Interviewer: The target is the GCN5-related N-acetyltransferase from Ferrimonas balearica: MNGISAHWLSPVQAPLASRFYAAEGQKERARRDERIAVLRDADGTIIAAARLSPRGDAWLLRALQVARHCQGQGLARQLMQFVLSQPQPLWCFSLPHLQPFYRSLGFVVPDAAGVPAAIADPFAAYCRTQPLVILYAPGAD

The starting nanobody, numbered sequentially, is: QLQLVESGGGLVQAGGSMRLSCAASRNIDNDVVGWHRQAPGKQRELVAKIYKRFTYYADSVKGRFTISRDNTKNTVYLQMNSLKVEDTAVYYCAAYDMSEGKKYWGQGTQVTVSS

A model of the two together, with the target as the first chain:
Amino acid sequence: MNGISAHWLSPVQAPLASRFYAAEGQKERARRDERIAVLRDADGTIIAAARLSPRGDAWLLRALQVARHCQGQGLARQLMQFVLSQPQPLWCFSLPHLQPFYRSLGFVVPDAAGVPAAIADPFAAYCRTQPLVILYAPGAD
Amino acid sequence: QLQLVESGGGLVQAGGSMRLSCAASRNIDNDVVGWHRQAPGKQRELVAKIYKRFTYYADSVKGRFTISRDNTKNTVYLQMNSLKVEDTAVYYCAAYDMSEGKKYWGQGTQVTVSS
């Protein structure tokens, strides 16, 4: 992927990610209290984004999205490899068919006793409308 | 911008205990702080890390080592119990500053476990 680079957006740059999501037809909005990772092409255009949302003391992966015209090129993996290269622990609510993707990146099924309420409570709410699995990555060394 | 100073290392007999301290030059409540070690001829490995109330331990130290912190002193501790000769290494403190996206390292403290 020549000319593609990964970046953390600063808090004041959150609207750039929100515009990316809107252009991709998503209702997701990036917030200033989130960590927002993006891929930019050689022209500086955002072509993938992910939100890491604080939930109490935990961080939850939200809204992993690749621009439709760039899909099928491994960019979701590339962005997640950048995110997971950081020591930060990260939680994820995965659709069942995406579990192999997240597990290949190092996410694991956590012990139930190890899931904090700040993750378990919103998980229960999300599961009322779709089947999901809680996954956890401890972050890089 | 962030300085980390380890202390508490030294010589200890197998089966003994030792506590390492990592003092930070600023508040580290929002940082991921960890202990790594490097034995002679080995790669550096993560031993334990702490972020807020979340801890992680390498399998080789689970049940024997405990990481903790005192935010009023900007200090993270590694309590090492039931020490083995295999725990002999230089122990390094590291802190990941999420706002900068940067990792900082201390200079290390030697731990030597004699049989």
């Amino acid at each position: 992927m020549n000319g593609i680079s990964a970046h953390w957006l600063s808090p004041v740059q959150a609207p750039l990610a929100s515009r990316f999501y809107a252009a991709e037809g998503q209702k997701e909005r990036a917030r200033r209290d989130e960590r927002i990772a993006v891929l930019r092409d050689a022209d500086g255009t955002i072509i993938a984004a992910a939100r890491l949302s604080p939930r109490g003391d935990a961080w939850l992966l939200r809204a992993l999205q690749v621009a439709r015209h760039c899909q099928g090129q491994g960019l979701a993996r590339q962005l997640m490899q950048f995110v997971l290269s950081q020591p930060q622990p990260l939680w994820c609510f995965s659709l069942p068919h995406l579990q192999p993707f997240y597990r290949s990146l190092g996410f694991v099924v956590p012990d139930a006793a190890g899931v904090p309420a700040a993750i378990a409570d919103p998980f229960a709410a999300y599961c009322r409308t779709q089947p999901l699995v809680i996954l956890y990555a401890p972050g890089a060394d | 911008q962030l300085q980390l100073v380890e202390s508490g290392g030294g010589l200890v007999q197998a089966g003994g205990s030792m506590r390492l301290s990592c003092a930070a030059s600023r508040n580290i409540d929002n940082d991921v702080v960890g202990w790594h070690r490097q034995a002679p001829g080995k790669q550096r490995e993560l031993v334990a890390k702490i972020y807020k109330r979340f801890t992680y331990y390498a399998d080789s130290v689970k049940g024997r080592f405990t990481i903790s912190r005192d935010n009023t002193k900007n200090t993270v501790y590694l309590q090492m119990n039931s020490l083995k000769v295999e725990d002999t290494a230089v122990y390094y403190c590291a802190a990941y500053d999420m706002s900068e996206g940067k990792k900082y390292w201390g200079q290390g403290t030697q731990v030597t476990v004699s049989s």

Designer: Every structure and binding outcome here is computed rather than measured.

Interviewer: What does p.Lys49Phe + p.Tyr56Phe + p.Tyr96Glu do?

Designer: Predicted binding is greatly reduced, so the starting sequence remains the baseline. There, binder Lys49 hydrogen-bonds to the target backbone at Pro87, Pro138, Gly139 and Ala140, which phenylalanine's side chain cannot do. Binder Tyr56 rests on target Pro138, and binder Tyr96 bonds to target Arg35 and Gln86. The variant cannot be placed reliably, and no single swap can be blamed.

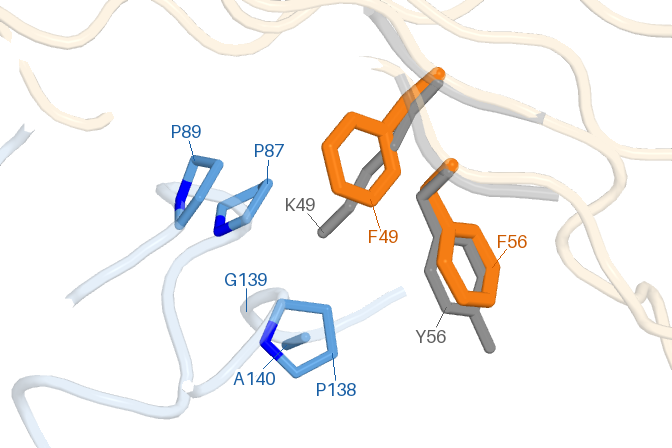
Swaps p.Lys49Phe + p.Tyr56Phe overlaid on the baseline pose, with old side chains gray, new ones orange and target residues, including Pro87 and Pro138, blue. Throughout, dashed lines are the polar contacts of just the one model drawn; the text counts only contacts that most of the models share.

Interviewer: How about p.Tyr51Arg + p.Arg53Ala + p.Gly101Tyr?

Designer: The modelled interaction gets much weaker, with no dependable pose. Binder Tyr51 hydrogen-bonds to target Trp59 and lies against it and Pro89, while binder Arg53 and Gly101 only graze the target. Charged arginine may suit that largely nonpolar patch poorly.

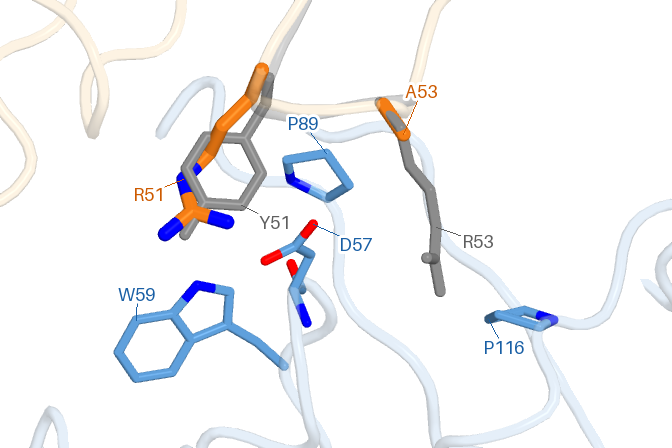
Swaps p.Tyr51Arg + p.Arg53Ala overlaid on the baseline pose, near target Asp57, Trp59 and Pro89.

Interviewer: And p.Lys52Arg + p.Met98Ile + p.Gly101Asp?

Designer: Predicted binding is greatly improved, and this design becomes the baseline. In the binder's CDR2, Arg52 keeps lysine's contact with target Asp57 and adds a hydrogen bond to the neighbouring Gly56 backbone. In CDR3, Ile98 retains methionine's backbone bond to target Arg35 and its packing against Arg35 and Gln88. Binder Asp101 reaches target Trp8, which glycine does not. The added contacts and stiffer isoleucine may all contribute.

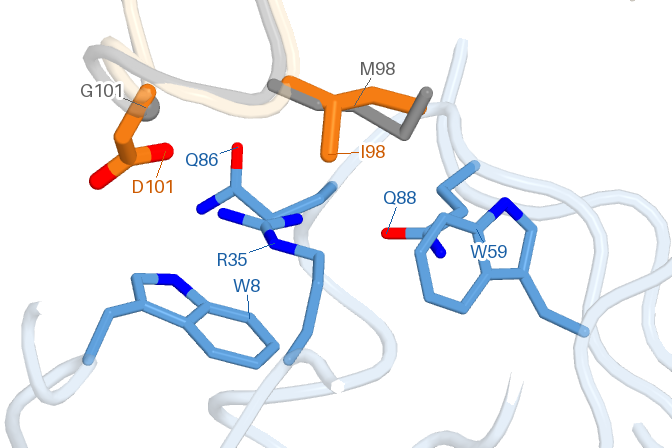
Swaps p.Met98Ile + p.Gly101Asp beside target Trp8, Arg35 and Gln88.

Interviewer: What happens with p.Arg52Thr + p.Arg53Glu + p.Ile98Asp?

Designer: That is predicted to impair binding severely, and the pose becomes uncertain. Threonine probably lacks binder Arg52's reach to target Gly56, glutamate may bring negative charge near target Asp57, and aspartate gives up binder Ile98's nonpolar packing. Any attraction to target Arg35 apparently fails to compensate.

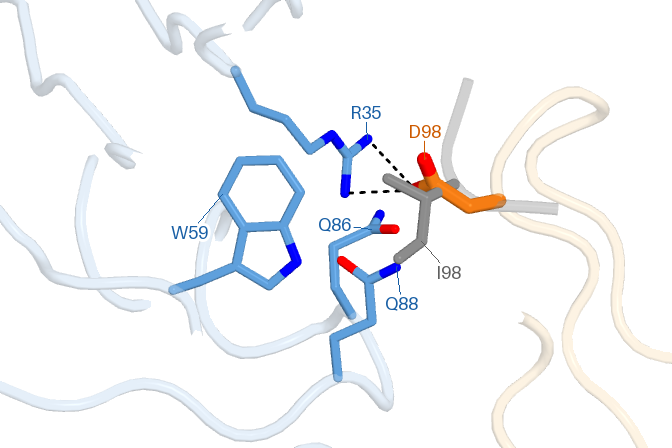
Swap p.Ile98Asp beside target Arg35, Trp59 and Gln88.

Interviewer: What about p.Arg52Leu + p.Tyr56Ile?

Designer: Predicted binding is sharply reduced, leaving no trustworthy placement. Leucine cannot reproduce arginine's hydrogen bonding at target Gly56, and isoleucine replaces the ring lying on target Pro138. Either loss could matter.

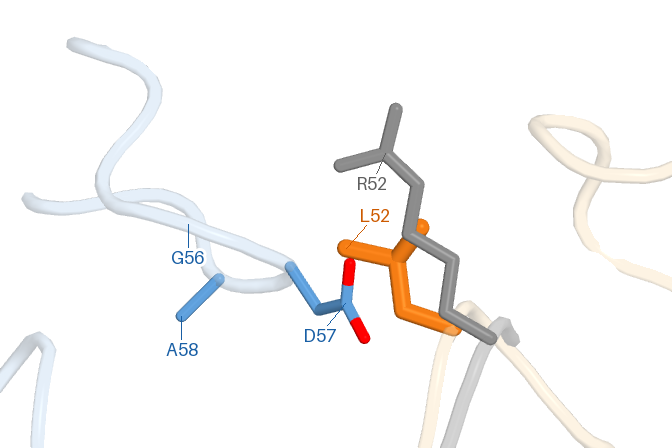
Swap p.Arg52Leu overlaid on the baseline pose, near target Gly56, Asp57 and Ala58.

Interviewer: How does p.Arg52Tyr + p.Phe54Thr fare?

Designer: The modelled interaction gets far weaker, and its geometry is unresolved. The binder loses a positive charge beside target Asp57, plus the ring covering target Asp57, Ala58 and Pro116. Threonine is probably too small to span that surface.

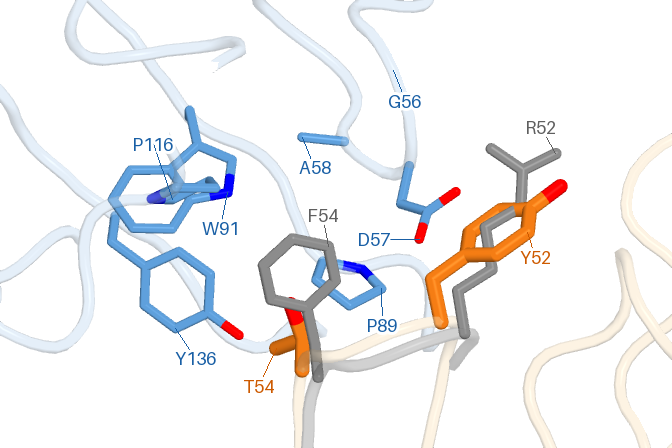
Swaps p.Arg52Tyr + p.Phe54Thr overlaid on the baseline pose, near target Asp57, Ala58 and Pro116.

Interviewer: And p.Val32Ile + p.Lys49Ile + p.Tyr51Phe?

Designer: Predicted binding is heavily reduced, without a settled pose. Binder Val32 already touches target Pro87, so extra bulk might crowd it. The other swaps remove the amine that bonds to the target backbone and the hydroxyl available to target Trp59. Nonpolar replacements plausibly leave those partners unsatisfied.

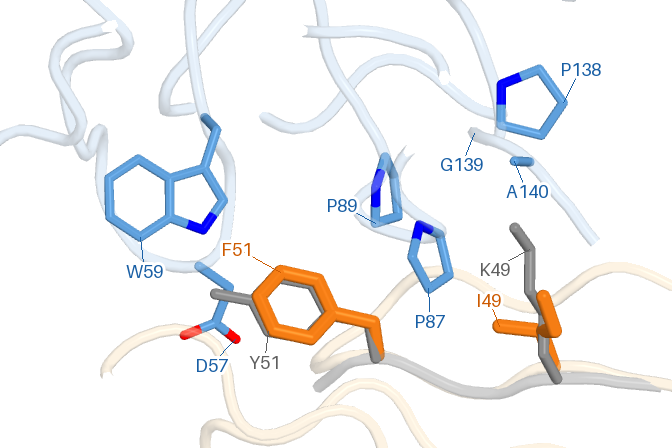
Swaps p.Lys49Ile + p.Tyr51Phe overlaid on the baseline pose, near target Trp59, Pro87 and Pro138.

Interviewer: What comes of p.Tyr56Thr + p.Tyr96Phe?

Designer: The modelled interaction gets stronger, making this the baseline. Binder Phe96 still lies against target Gln86 and Pro87 but lacks tyrosine's hydrogen bonds to Arg35 and Gln86. Binder Thr56 merely brushes target Tyr136 and Pro138, giving up tyrosine's packing on the proline.

Elsewhere, binder Tyr51 gains contact with target Gln88, and binder Phe54 with target Pro89. Binder Asp101 trades target Trp8 for a hydrogen bond to Gln86, while binder Arg52 loses its bond to target Gly56. The nanobody may settle more snugly overall, though neither swap can take sole credit.

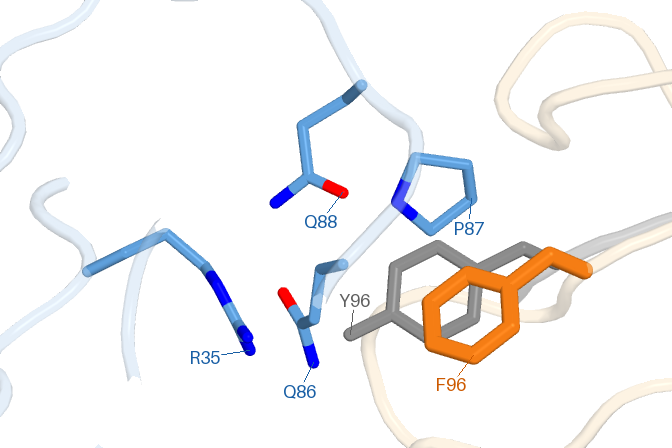
Swap p.Tyr96Phe beside target Arg35, Gln86 and Pro87.

Interviewer: What does p.Phe96Tyr + p.Ile98Val do?

Designer: It is predicted to impair binding. Binder Tyr96 recovers its hydrogen bonds, and the contacts with target Gly56 and Trp8 return. The shorter binder Val98 bonds through its backbone to target Arg35 but misses Gln88. Binder Tyr51 also loses target Gln88, and binder Phe54 loses target Pro89. That packing seems worth more than the added bonds.

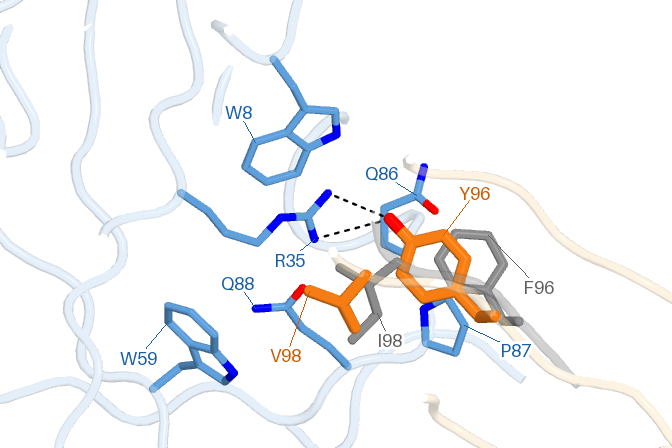
Swaps p.Phe96Tyr + p.Ile98Val beside target Arg35, Gln86 and Gln88.

Interviewer: How about p.Phe96Leu + p.Asp101Asn + p.Lys103Asn?

Designer: Predicted binding is much reduced, and no reliable arrangement emerges. Leucine may cover target Gln86 and Pro87 less well than a flat ring, and neutralising binder Asp101 could alter its bond to target Gln86. Binder Lys103 only skims target Asp141, so contacts say little about that swap.

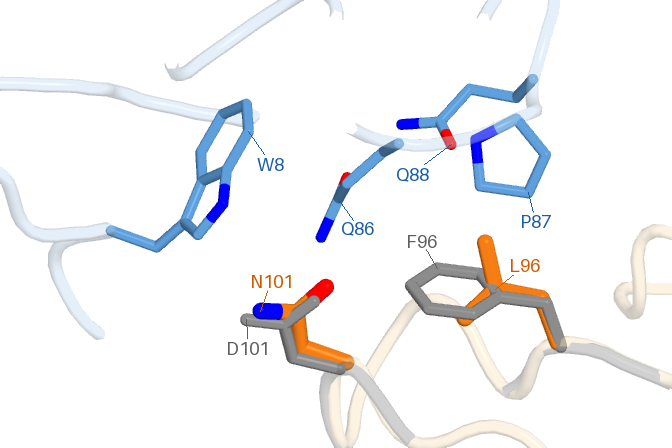
Swaps p.Phe96Leu + p.Asp101Asn overlaid on the baseline pose, near target Trp8, Gln86 and Pro87.

Interviewer: And p.Phe96Tyr + p.Ile98Lys + p.Asp101Gln?

Designer: The modelled interaction gets much weaker. Binder Lys98 loses target Gln88 and puts positive charge close to Arg35, suggesting repulsion. Binder Tyr96 gains a hydrogen bond to target Gln86, but binder Gln101 gives up aspartate's bond there and hardly reaches target Trp8. Binder Phe54 also comes off target Pro89.

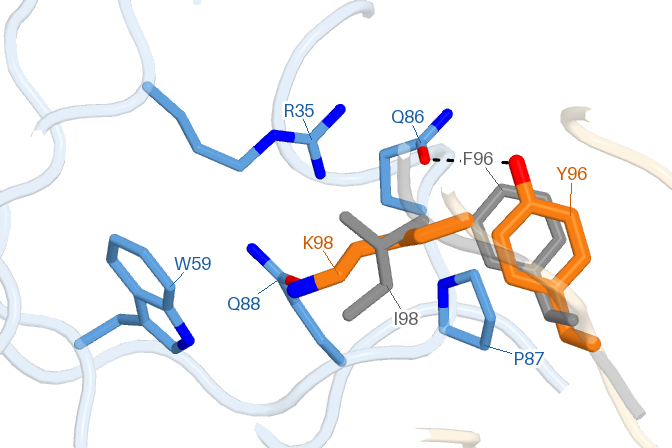
Swaps p.Phe96Tyr + p.Ile98Lys beside target Arg35, Gln86 and Gln88.

Interviewer: What happens with p.Phe96Tyr + p.Ile98Gln?

Designer: Predicted binding is reduced. Binder Tyr96 hydrogen-bonds to target Arg35 and Gln86, and binder Gln98 to target Trp59 and, through its own backbone, Arg35. Yet binder positions 51 and 98 lose target Gln88, and binder Phe54 loses target Pro89. Again, polar contacts appear not to repay lost packing.

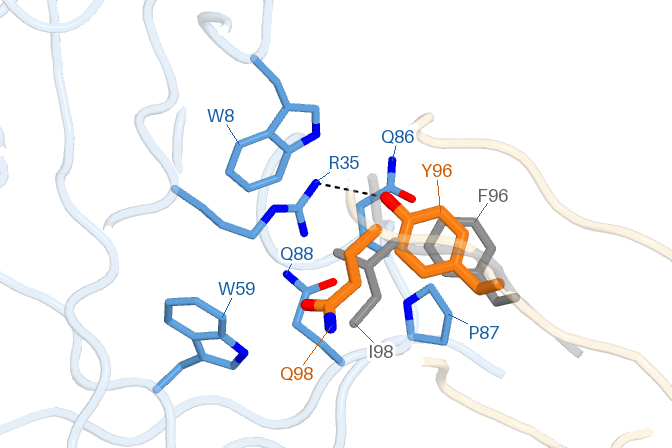
Swaps p.Phe96Tyr + p.Ile98Gln beside target Arg35, Trp59 and Gln86.

Interviewer: How does p.Tyr51Val + p.Ser99Thr fare?

Designer: It is predicted to impair binding greatly, with the placement left in doubt. Binder Ser99 has no consistent target contact, so the likelier cause is losing binder Tyr51. Valine lacks both its hydroxyl and its reach across target Trp59, Gln88 and Pro89.

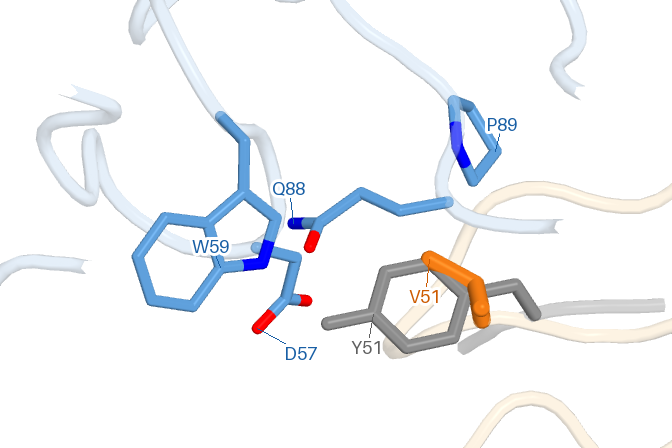
Swap p.Tyr51Val beside target Trp59, Gln88 and Pro89.

Interviewer: What about p.Tyr51Trp + p.Phe96Tyr + p.Asp101Gly?

Designer: The modelled interaction gets far weaker and has no clear pose. Tryptophan may be too bulky for tyrosine's place against target Trp59, and glycine has no side chain to offer target Gln86. Other designs hold a pose with binder Tyr96, so that swap alone is an unlikely explanation.

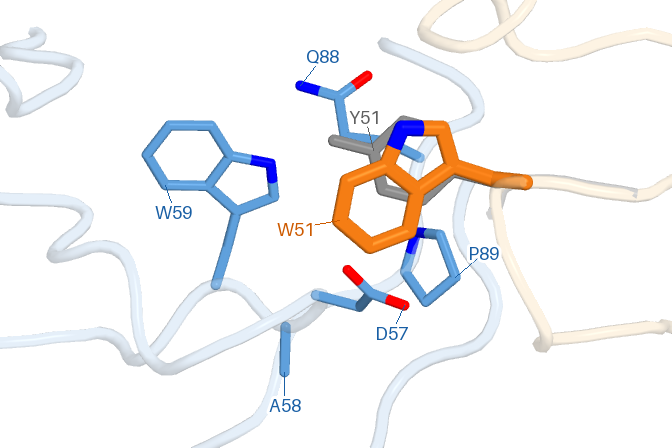
Swap p.Tyr51Trp overlaid on the baseline pose, near target Trp59, Gln88 and Pro89.

Interviewer: And p.Arg52Ala + p.Thr56Tyr + p.Phe96Tyr?

Designer: Predicted binding is greatly reduced, with no credible pose. Restoring both tyrosines recreates the previous baseline except for binder Ala52, which points to the missing arginine. In the current baseline it lies along target Asp57 and bonds to its backbone, presumably beyond alanine's reach.

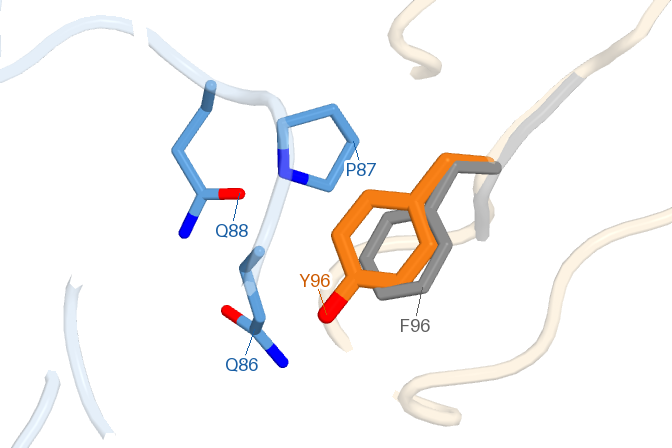
Swap p.Phe96Tyr overlaid on the baseline pose, near target Gln86, Pro87 and Gln88.

Interviewer: What does p.Arg52Leu + p.Arg53Gln do?

Designer: The modelled interaction gets much weaker, and the new contacts cannot be trusted. Both swaps remove positive charge near target Asp57. Binder Arg53 makes only glancing contact, so losing binder Arg52's hydrogen bond and packing probably matters more.

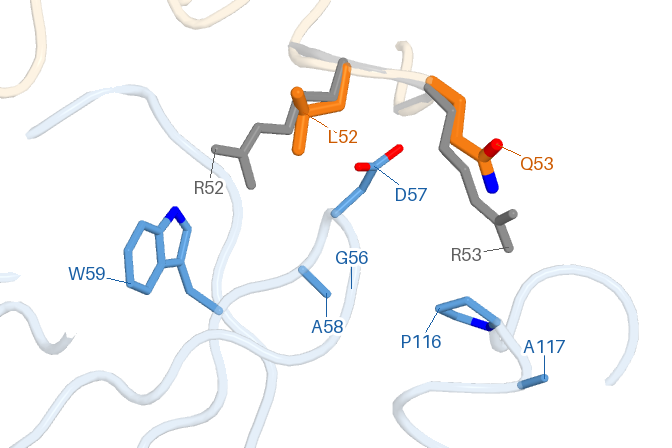
Swaps p.Arg52Leu + p.Arg53Gln overlaid on the baseline pose, near target Gly56, Asp57 and Pro116.

Interviewer: Which design comes out best overall?

Designer: The baseline carrying p.Lys52Arg + p.Tyr56Thr + p.Tyr96Phe + p.Met98Ile + p.Gly101Asp. Its predicted binding is greatly improved over the start, and its interface is modelled with confidence.

Its sequence is: QLQLVESGGGLVQAGGSMRLSCAASRNIDNDVVGWHRQAPGKQRELVAKIYRRFTTYADSVKGRFTISRDNTKNTVYLQMNSLKVEDTAVYYCAAFDISEDKKYWGQGTQVTVSS

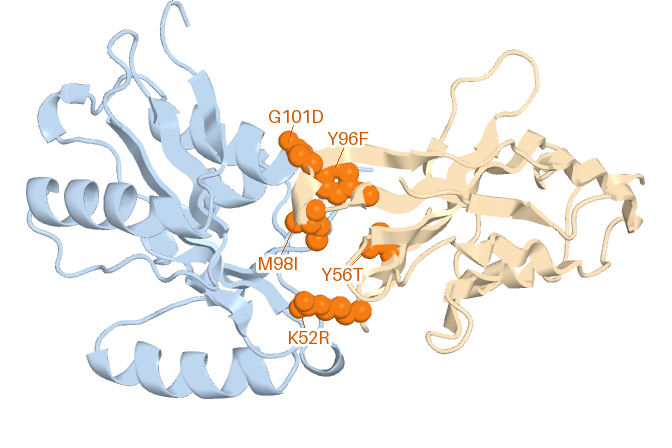
The whole final complex, with the target pale blue, the binder pale orange and side chains that differ from the start as orange spheres.

Interviewer: What does this target want from a binder?

Designer: The predictions favor close packing around target Gln86 to Pro89, supported by hydrogen bonds to loop backbone. In the binder's CDR2, they favor Lys49 for bonding to that backbone, Arg52 beside target Asp57, Tyr51 with its ring and hydroxyl at target Trp59, and aromatic Phe54 across target Ala58, Pro89 and Pro116. Binder position 56 can be small, at least alongside Phe96.

In CDR3, they favor nonpolar Phe96 against target Gln86 and Pro87, Ile98 against target Arg35 and Gln88, and Asp101 as a hydrogen-bond acceptor for target Gln86. Binder Val32 and Leu46 add packing at target Pro87 and Asp141, respectively.

They disfavor replacing binder Lys49, Tyr51, Arg52 or Phe54, putting positive charge beside target Arg35, and trading packing for extra hydrogen bonds. Since the swaps come in groups, these preferences for individual positions remain inferences.